# Shaping a nanobody against a Listeria ABM domain

The target is an ABM domain-containing protein from Listeria grayi, shown here as what may be a single domain.

Target sequence: MDAVFGLLTNFHTKPEDQEKLAEILLRAAEALEDYQTCLQYQVILNANDREVVSVLEVWTDKGHHEASLENPATVEAINEARSLILSVERQKEFDFIGGKGI

Starting nanobody: QVQLVESGGGSVQAGGSLRLSCAASGNLPKNSVLGWFRQGPGKEREGVASIYRSGDDTYYTDSVKGRFTISQDNAKNTIYLQMNSLKPEDTAMYFCAGDRYGFVPLDNPANVDYWGRGTQVTVSS

Structure prediction before any mutation:
């Protein structure tokens, strides 16, 4: 069973910045529309925690994800998001081994 | 593949100065943050200073502000840590570190993607 590369990143913001950061990340997700190696890029809000925005990413392999960091739209999103992010909890890298929607 | 190589460590008396260098090789993203961590005897690794590769914004932990200066030469993919007014409590193994995403300054070791092997700094009283 071949696994694919996954990453969950938690961004901490001020409550008033949660939606702004989510919008920036959703634009980053749209810029990945033509990337066949990006299987999922999901922006997640916690209904009970207005200080967190999470991103779940699933890629065919880690190398394609690393290459995407040079994508101009990704670079622009990081630059735009930087002022809104108070801290980042880099989550563990995952092996996704199957399921619905992958 | 990114490699980080530190140099410039050594022994110095309190009040002295040292300059650390860290040469990066490989393909670092433009939004990378590079910086320094240190680990003293019996202590956890802690962030010291970091610099955004693009834009030159810097961060320092409170205990080194006004004494240490981080800088970079992007043409050489190298960062520097100028350490002035050294104290015995600055004695530690100093590690160059990098985060390829660059969302925040490097102050949490869990966010580090690349570690150097470290260079020893010893400050005698």

Residues are numbered sequentially along each chain, without an antibody numbering scheme. All structures and shifts in binding come from computation, and none has been measured.

At the start, the binder's CDR1 lies against the target's helical residues L69, E70, V75 and I78, while Y52 in CDR2 rests on target R82. CDR3 sets F103 among target F11, I78, I85 and V88, and pairs D99 and D113 with target R90. Every change below is made in the binder, and each mutant is built from and compared with the incumbent, the best design so far.

## The hydrophobic patch and target R82

Put simply, K30R+F103W is predicted to make the binder stick more tightly. In CDR1, R30 keeps the lysine's backbone hydrogen bond to target E70. In CDR3, W103 retains target F11, I78 and I85, gives up V88, and reaches L25 and A81. The larger ring plausibly fills this hydrophobic patch better, though this mutant cannot separate the two changes. It becomes the incumbent.

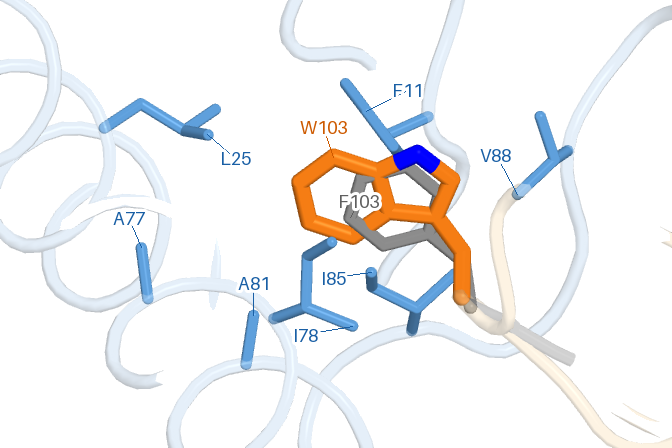
F103W near target F11, L25, I78, A81 and I85, with the old side chain gray, the new one orange and target residues blue. Here and below, any dashes link polar atoms that lie close in one sampled model; the discussion ignores those that don't recur across predictions.

In the G55D variant, predicted recognition of the target is better. This CDR2 glycine has no lasting contact, whereas aspartate forms a salt bridge with target R82. Binder D57 also pairs with R82, while binder G102 loses its backbone hydrogen bond to it. Matching the arginine's positive charge seems worth that trade, and D55 is carried forward.

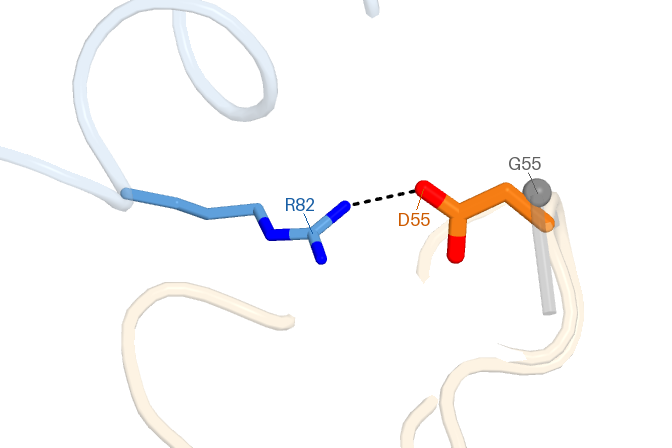
G55D beside target R82.

## The loops along the target's helices

The short version for R100K+Y101G: likely much worse binding. In the incumbent's CDR3, R100 lies against target L69 and pairs with E93, despite nearby positive K62, while Y101 covers target H65, L69 and R90. The mutant cannot be placed reliably on the target. Lost packing or a floppier loop could be responsible, and the incumbent stays.

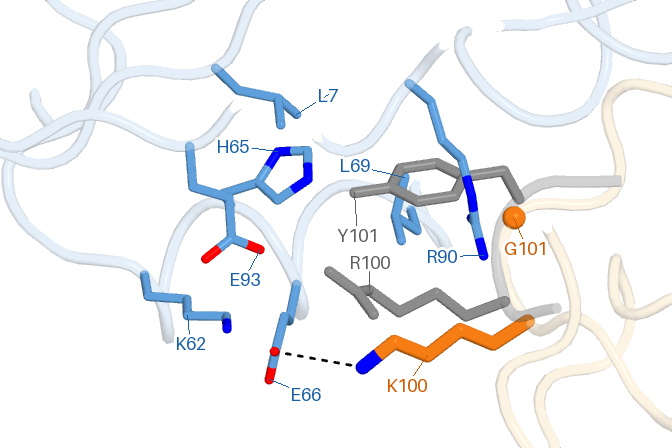
R100K+Y101G with target K62, H65, L69, R90 and E93.

P29S+N31S+Y52F+A110D makes predicted binding stronger. S29 still rests on target L69, and F52 on target R82. S31 gives up the asparagine's packing and hydrogen bond to the target V75 backbone, only grazing the helices, and D110 comes just within reach of target R90. Elsewhere, binder S54 gains a hydrogen bond to target N79 and G102 regains its bond to R82, while D57 loses its salt bridge and V104 leaves target S87. No single change can be credited, and all four enter the incumbent.

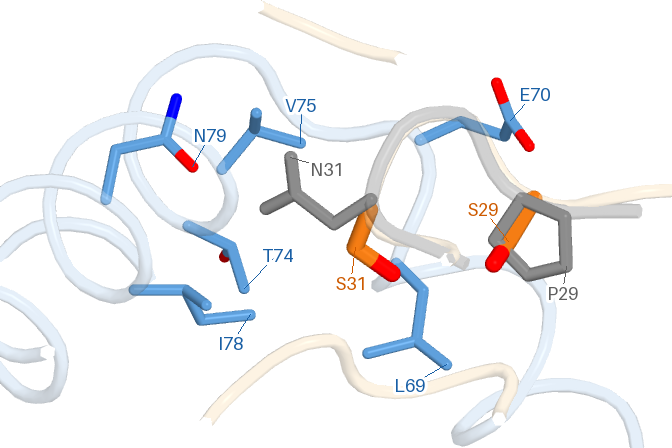
N31S and P29S near target L69, E70, V75 and I78.

## The target's V88–R90 edge and the hydrophobic patch

N111L is predicted to loosen the binder's grip greatly. The CDR3 asparagine hydrogen-bonds to the backbone of target V88 and R90, whereas leucine simply leans on target E89 and R90. A branched hydrocarbon may be a poor match for this polar edge. N111 stays.

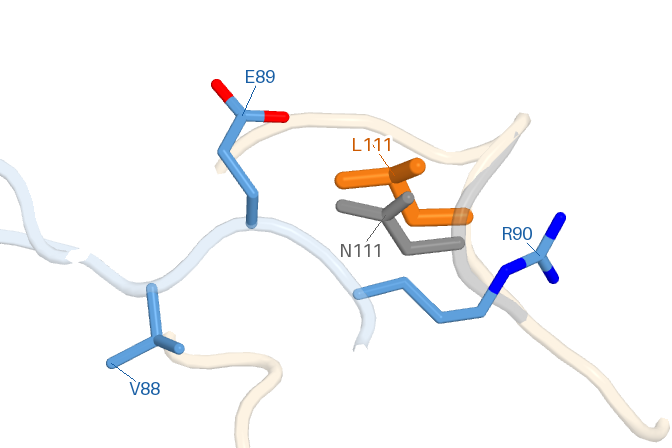
N111L near target V88, E89 and R90, with the old binder laid onto the new pose.

With R30K+S31N+W103F+V112Y, modelled recognition is far poorer. K30 loses the backbone bond to target E70, N31 only skims the helices, and F103 regains target V88 but lets go of L25 and A81. Position 112 has no stable contact either way. Binder S29 also shifts from target L69 to E70, and G102 loses its bond to R82. The cost cannot be assigned to one change, and the set is dropped.

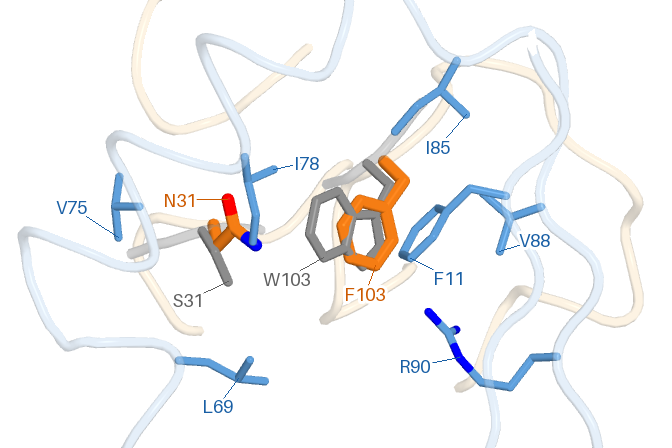
W103F and S31N with target F11, L69, V75, I78 and I85.

## Around the rim of the interface

For D107T, expect about the same binding. Neither side chain at this CDR3 position holds a contact with the target, so removing the charge probably matters little. The incumbent keeps D107.

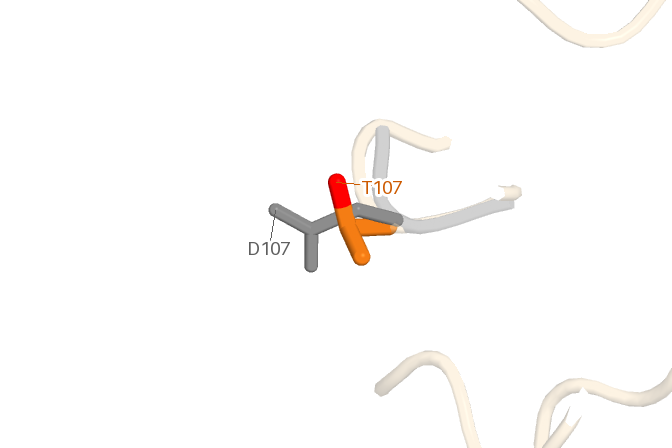
D107T, with no target residue close enough to draw.

R30S+D107R makes predicted binding essentially no different. S30 loses the arginine's packing on target V75 but keeps the backbone bond to E70 and adds another hydrogen bond to it. R107 merely brushes target L86. Since a backbone bond needs no particular side chain, this may explain why serine can stand in. Neither change is adopted.

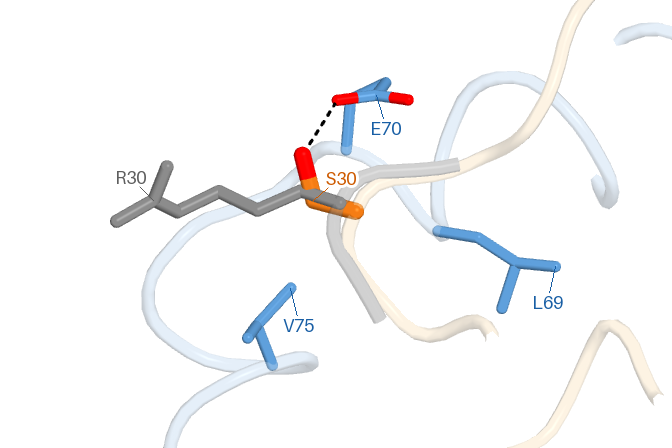
R30S near target L69, E70 and V75.

D99A is expected to make the binder stick less tightly. D99 no longer has its starting salt bridge in the incumbent, and alanine makes no lasting contact either, so direct contacts do not explain the loss. Neighbouring R100 comes off target L69, which suggests that the aspartate helps shape CDR3. D99 stays.

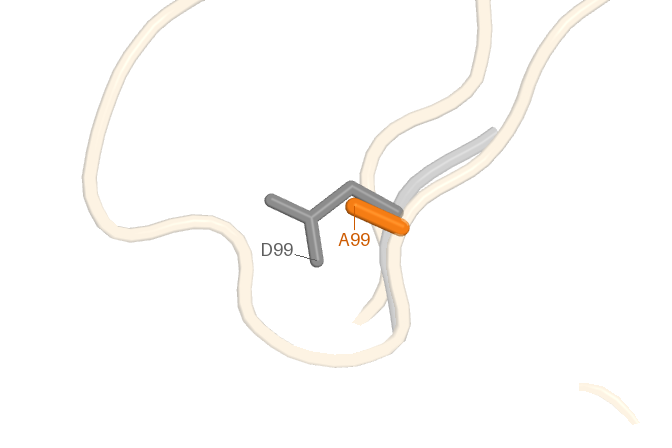
D99A, with no target residue near enough to be shown.

In the S29W+V104Y+D110W+N111F variant, computed recognition is much poorer. W29 spreads from target L69 onto E66 and E70, and Y104 trades target V88 for L86 and S87, each adding a hydrogen bond to the target backbone. W110 hardly reaches target R90. F111 lies on target E89 and R90 and bonds to R90 through its own backbone, but loses V88. These bulky rings may cost more to accommodate than their contacts repay, and none is kept.

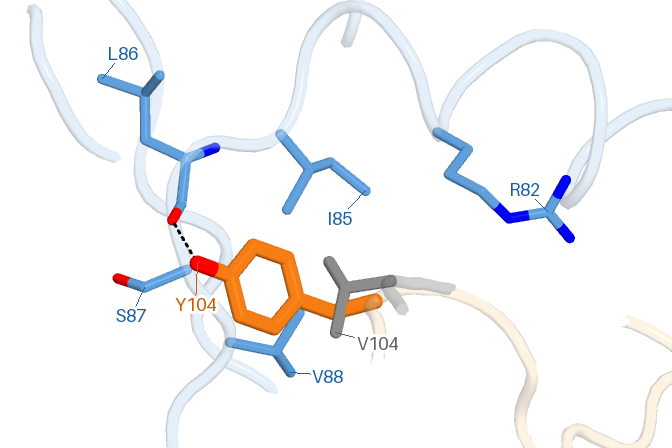
V104Y near target I85, L86, S87 and V88.

## The helical face from H65 to R82

The short version for R30Y+S31K+F52Y+D55H: likely far worse binding. No dependable pose emerges, so new contacts cannot be read. The changes remove the acid that pairs with target R82 and put a long lysine where serine just skims target L69, V75 and I78. Either could contribute, and the incumbent stands.

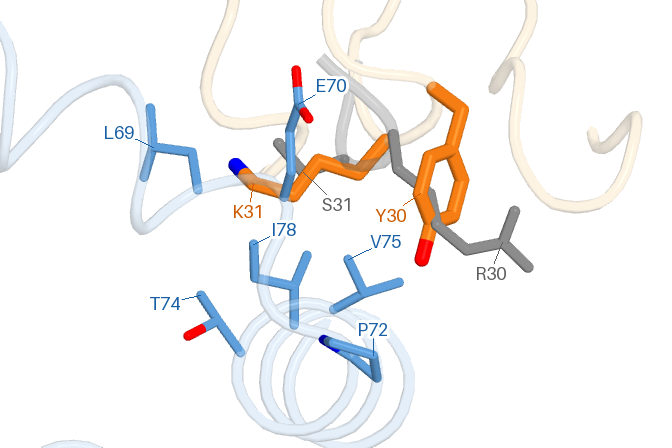
S31K and R30Y with target L69, E70, V75 and I78.

Y101A leaves predicted binding about the same. Tyrosine hydrogen-bonds to target H65 and Q91 and packs against both and L69, while alanine only brushes target I78. Those contacts look important but appear dispensable. The earlier R100K+Y101G result may therefore reflect the lysine or glycine's flexibility more than the missing ring. Y101 is retained.

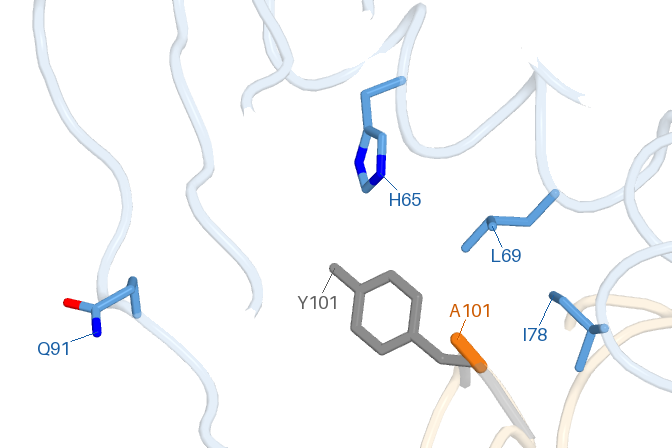
Y101A with target H65, L69, I78 and Q91.

L28D+S31T+S54V+Y101E is predicted to make the binder stick much less tightly. D28 and T31 lose their predecessors' light contacts, V54 cannot make serine's hydrogen bond to target N79, and E101 keeps only target L69. Binder S29 and R100 leave L69, and R30 loses its bond to target E70. CDR1 seems to peel away, perhaps partly because new acids approach an already acidic helix. The mutant is discarded.

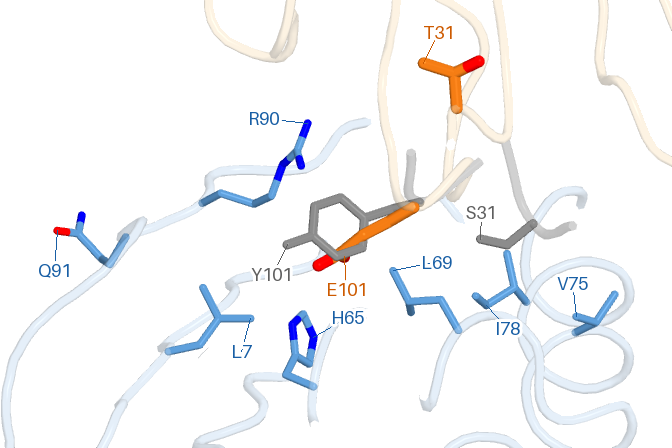
Y101E and S31T near target H65, L69, V75, I78 and Q91.

## CDR3 at the hydrophobic patch and its edge

In the W103F variant, predicted recognition is poorer. Phenylalanine still meets target F11, I78 and I85 but falls short of L25 and A81. Because this change stands alone, it supports the idea that tryptophan's larger ring fills the patch better. W103 stays.

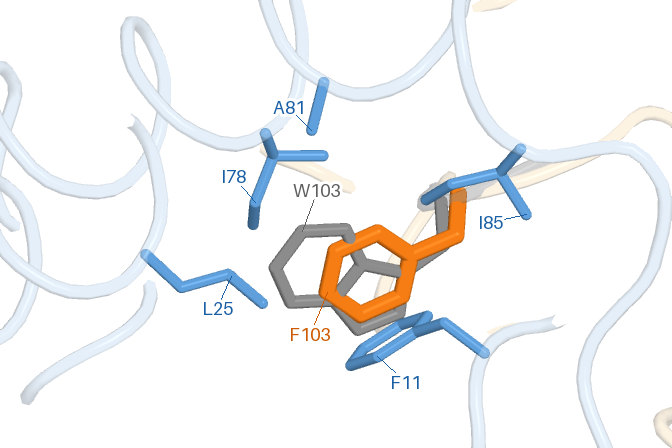
W103F among target F11, L25, I78, A81 and I85.

For D110Q+N111Y, the forecast is no real change in binding. Q110, like aspartate, only grazes target R90. Y111 replaces the asparagine's bonds to the target backbone with packing on V88 and a bond from its own backbone to R90, while binder R30 gains packing on target E70. Asparagine is therefore not indispensable. Staying in touch with V88, which L111 and F111 do not, may be what counts. The incumbent is unchanged.

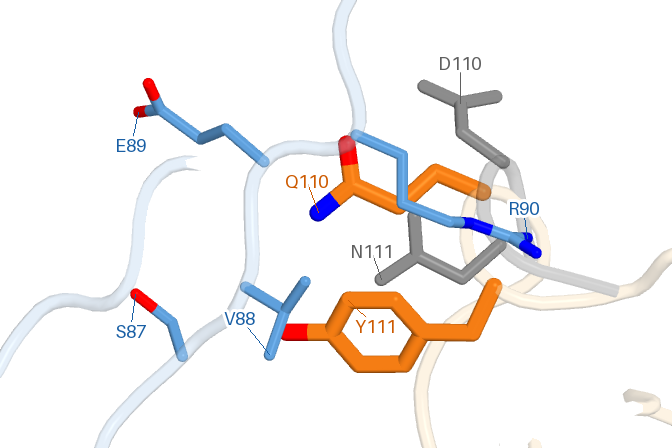
N111Y+D110Q beside target V88, E89 and R90.

## CDR1 and CDR2 against the helices

S31Y makes predicted binding much weaker. Serine scarcely meets the target, whereas tyrosine presses against target L69, E70 and V75. The extra contact brings no benefit, possibly because the ring keeps the loop from settling into place. S31 stays.

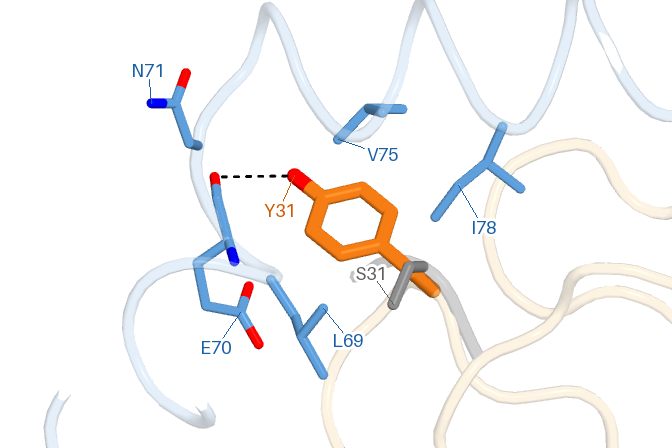
S31Y against target L69, E70 and V75.

F52D+D55E is expected to weaken the binder's hold sharply. D52 lies against target R82 and forms a salt bridge with it, but the longer E55 gives up that pairing and rests on target N79. Binder S31 gains contacts with target I78 and R82, while R30 and N111 lose their bonds to target E70 and V88. Moving the charge and removing the ring apparently unsettles the wider interface. Neither change is kept.

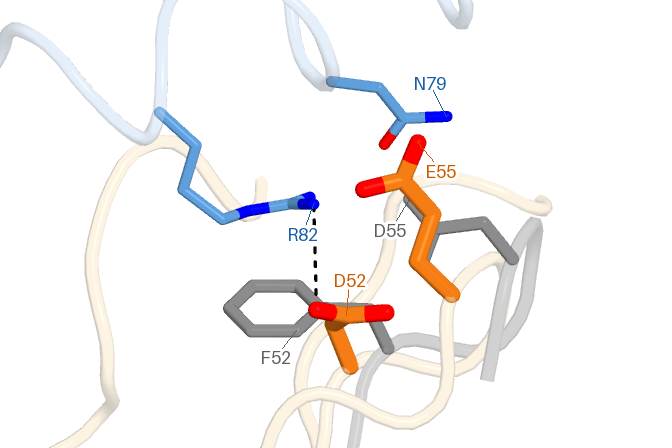
D55E+F52D near target N79 and R82.

With S31N, modelled recognition is far poorer. Asparagine adds a hydrogen bond to the target L69 backbone and packs on target V75 and I78, but binder S29 loses its contact with L69. As with tyrosine, something larger than serine seems to disturb how CDR1 sits. The incumbent keeps S31.

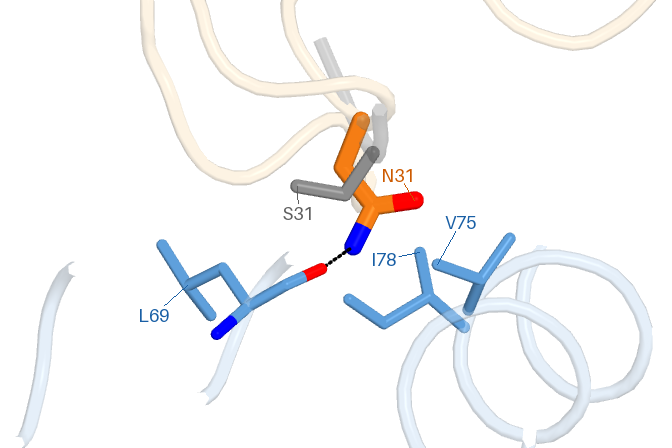
S31N near target L69, V75 and I78.

## What the target wants from a binder

The best design carries P29S+K30R+N31S+Y52F+G55D+F103W+A110D. It is predicted to bind far better than the start, with moderate confidence in the modelled interface.

Final nanobody: QVQLVESGGGSVQAGGSLRLSCAASGNLSRSSVLGWFRQGPGKEREGVASIFRSDDDTYYTDSVKGRFTISQDNAKNTIYLQMNSLKPEDTAMYFCAGDRYGWVPLDNPDNVDYWGRGTQVTVSS

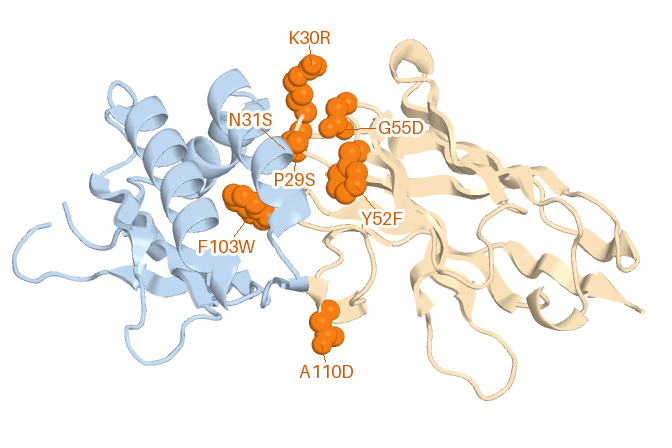
The whole final complex, with the target pale blue, the binder pale orange and side chains that differ from the start as orange spheres.

The predictions favor a large aromatic at binder position 103, with tryptophan preferred to phenylalanine for the patch formed by target F11, L25, I78, A81 and I85. They favor aspartate at 55 to pair with target R82, and small serine at 31 beside the helices. Each preference is supported by a single change. F52 on target R82 and S54 bonded to target N79 fit the same interface, though neither is tested alone.

They also favor preserving the backbone bond from binder position 30 to target E70, keeping D99 as a possible support for CDR3, and holding target V88 and R90 from position 111 with asparagine or perhaps tyrosine. Binder position 107 appears permissive, and 101 tolerates alanine.

The modelled results argue against tyrosine or asparagine at 31, leucine at 111, and the combination of an acid at 52 with a longer one at 55. Added bulk appears to pay at the hydrophobic patch, while extra contacts along the helices are no guarantee of better predicted binding.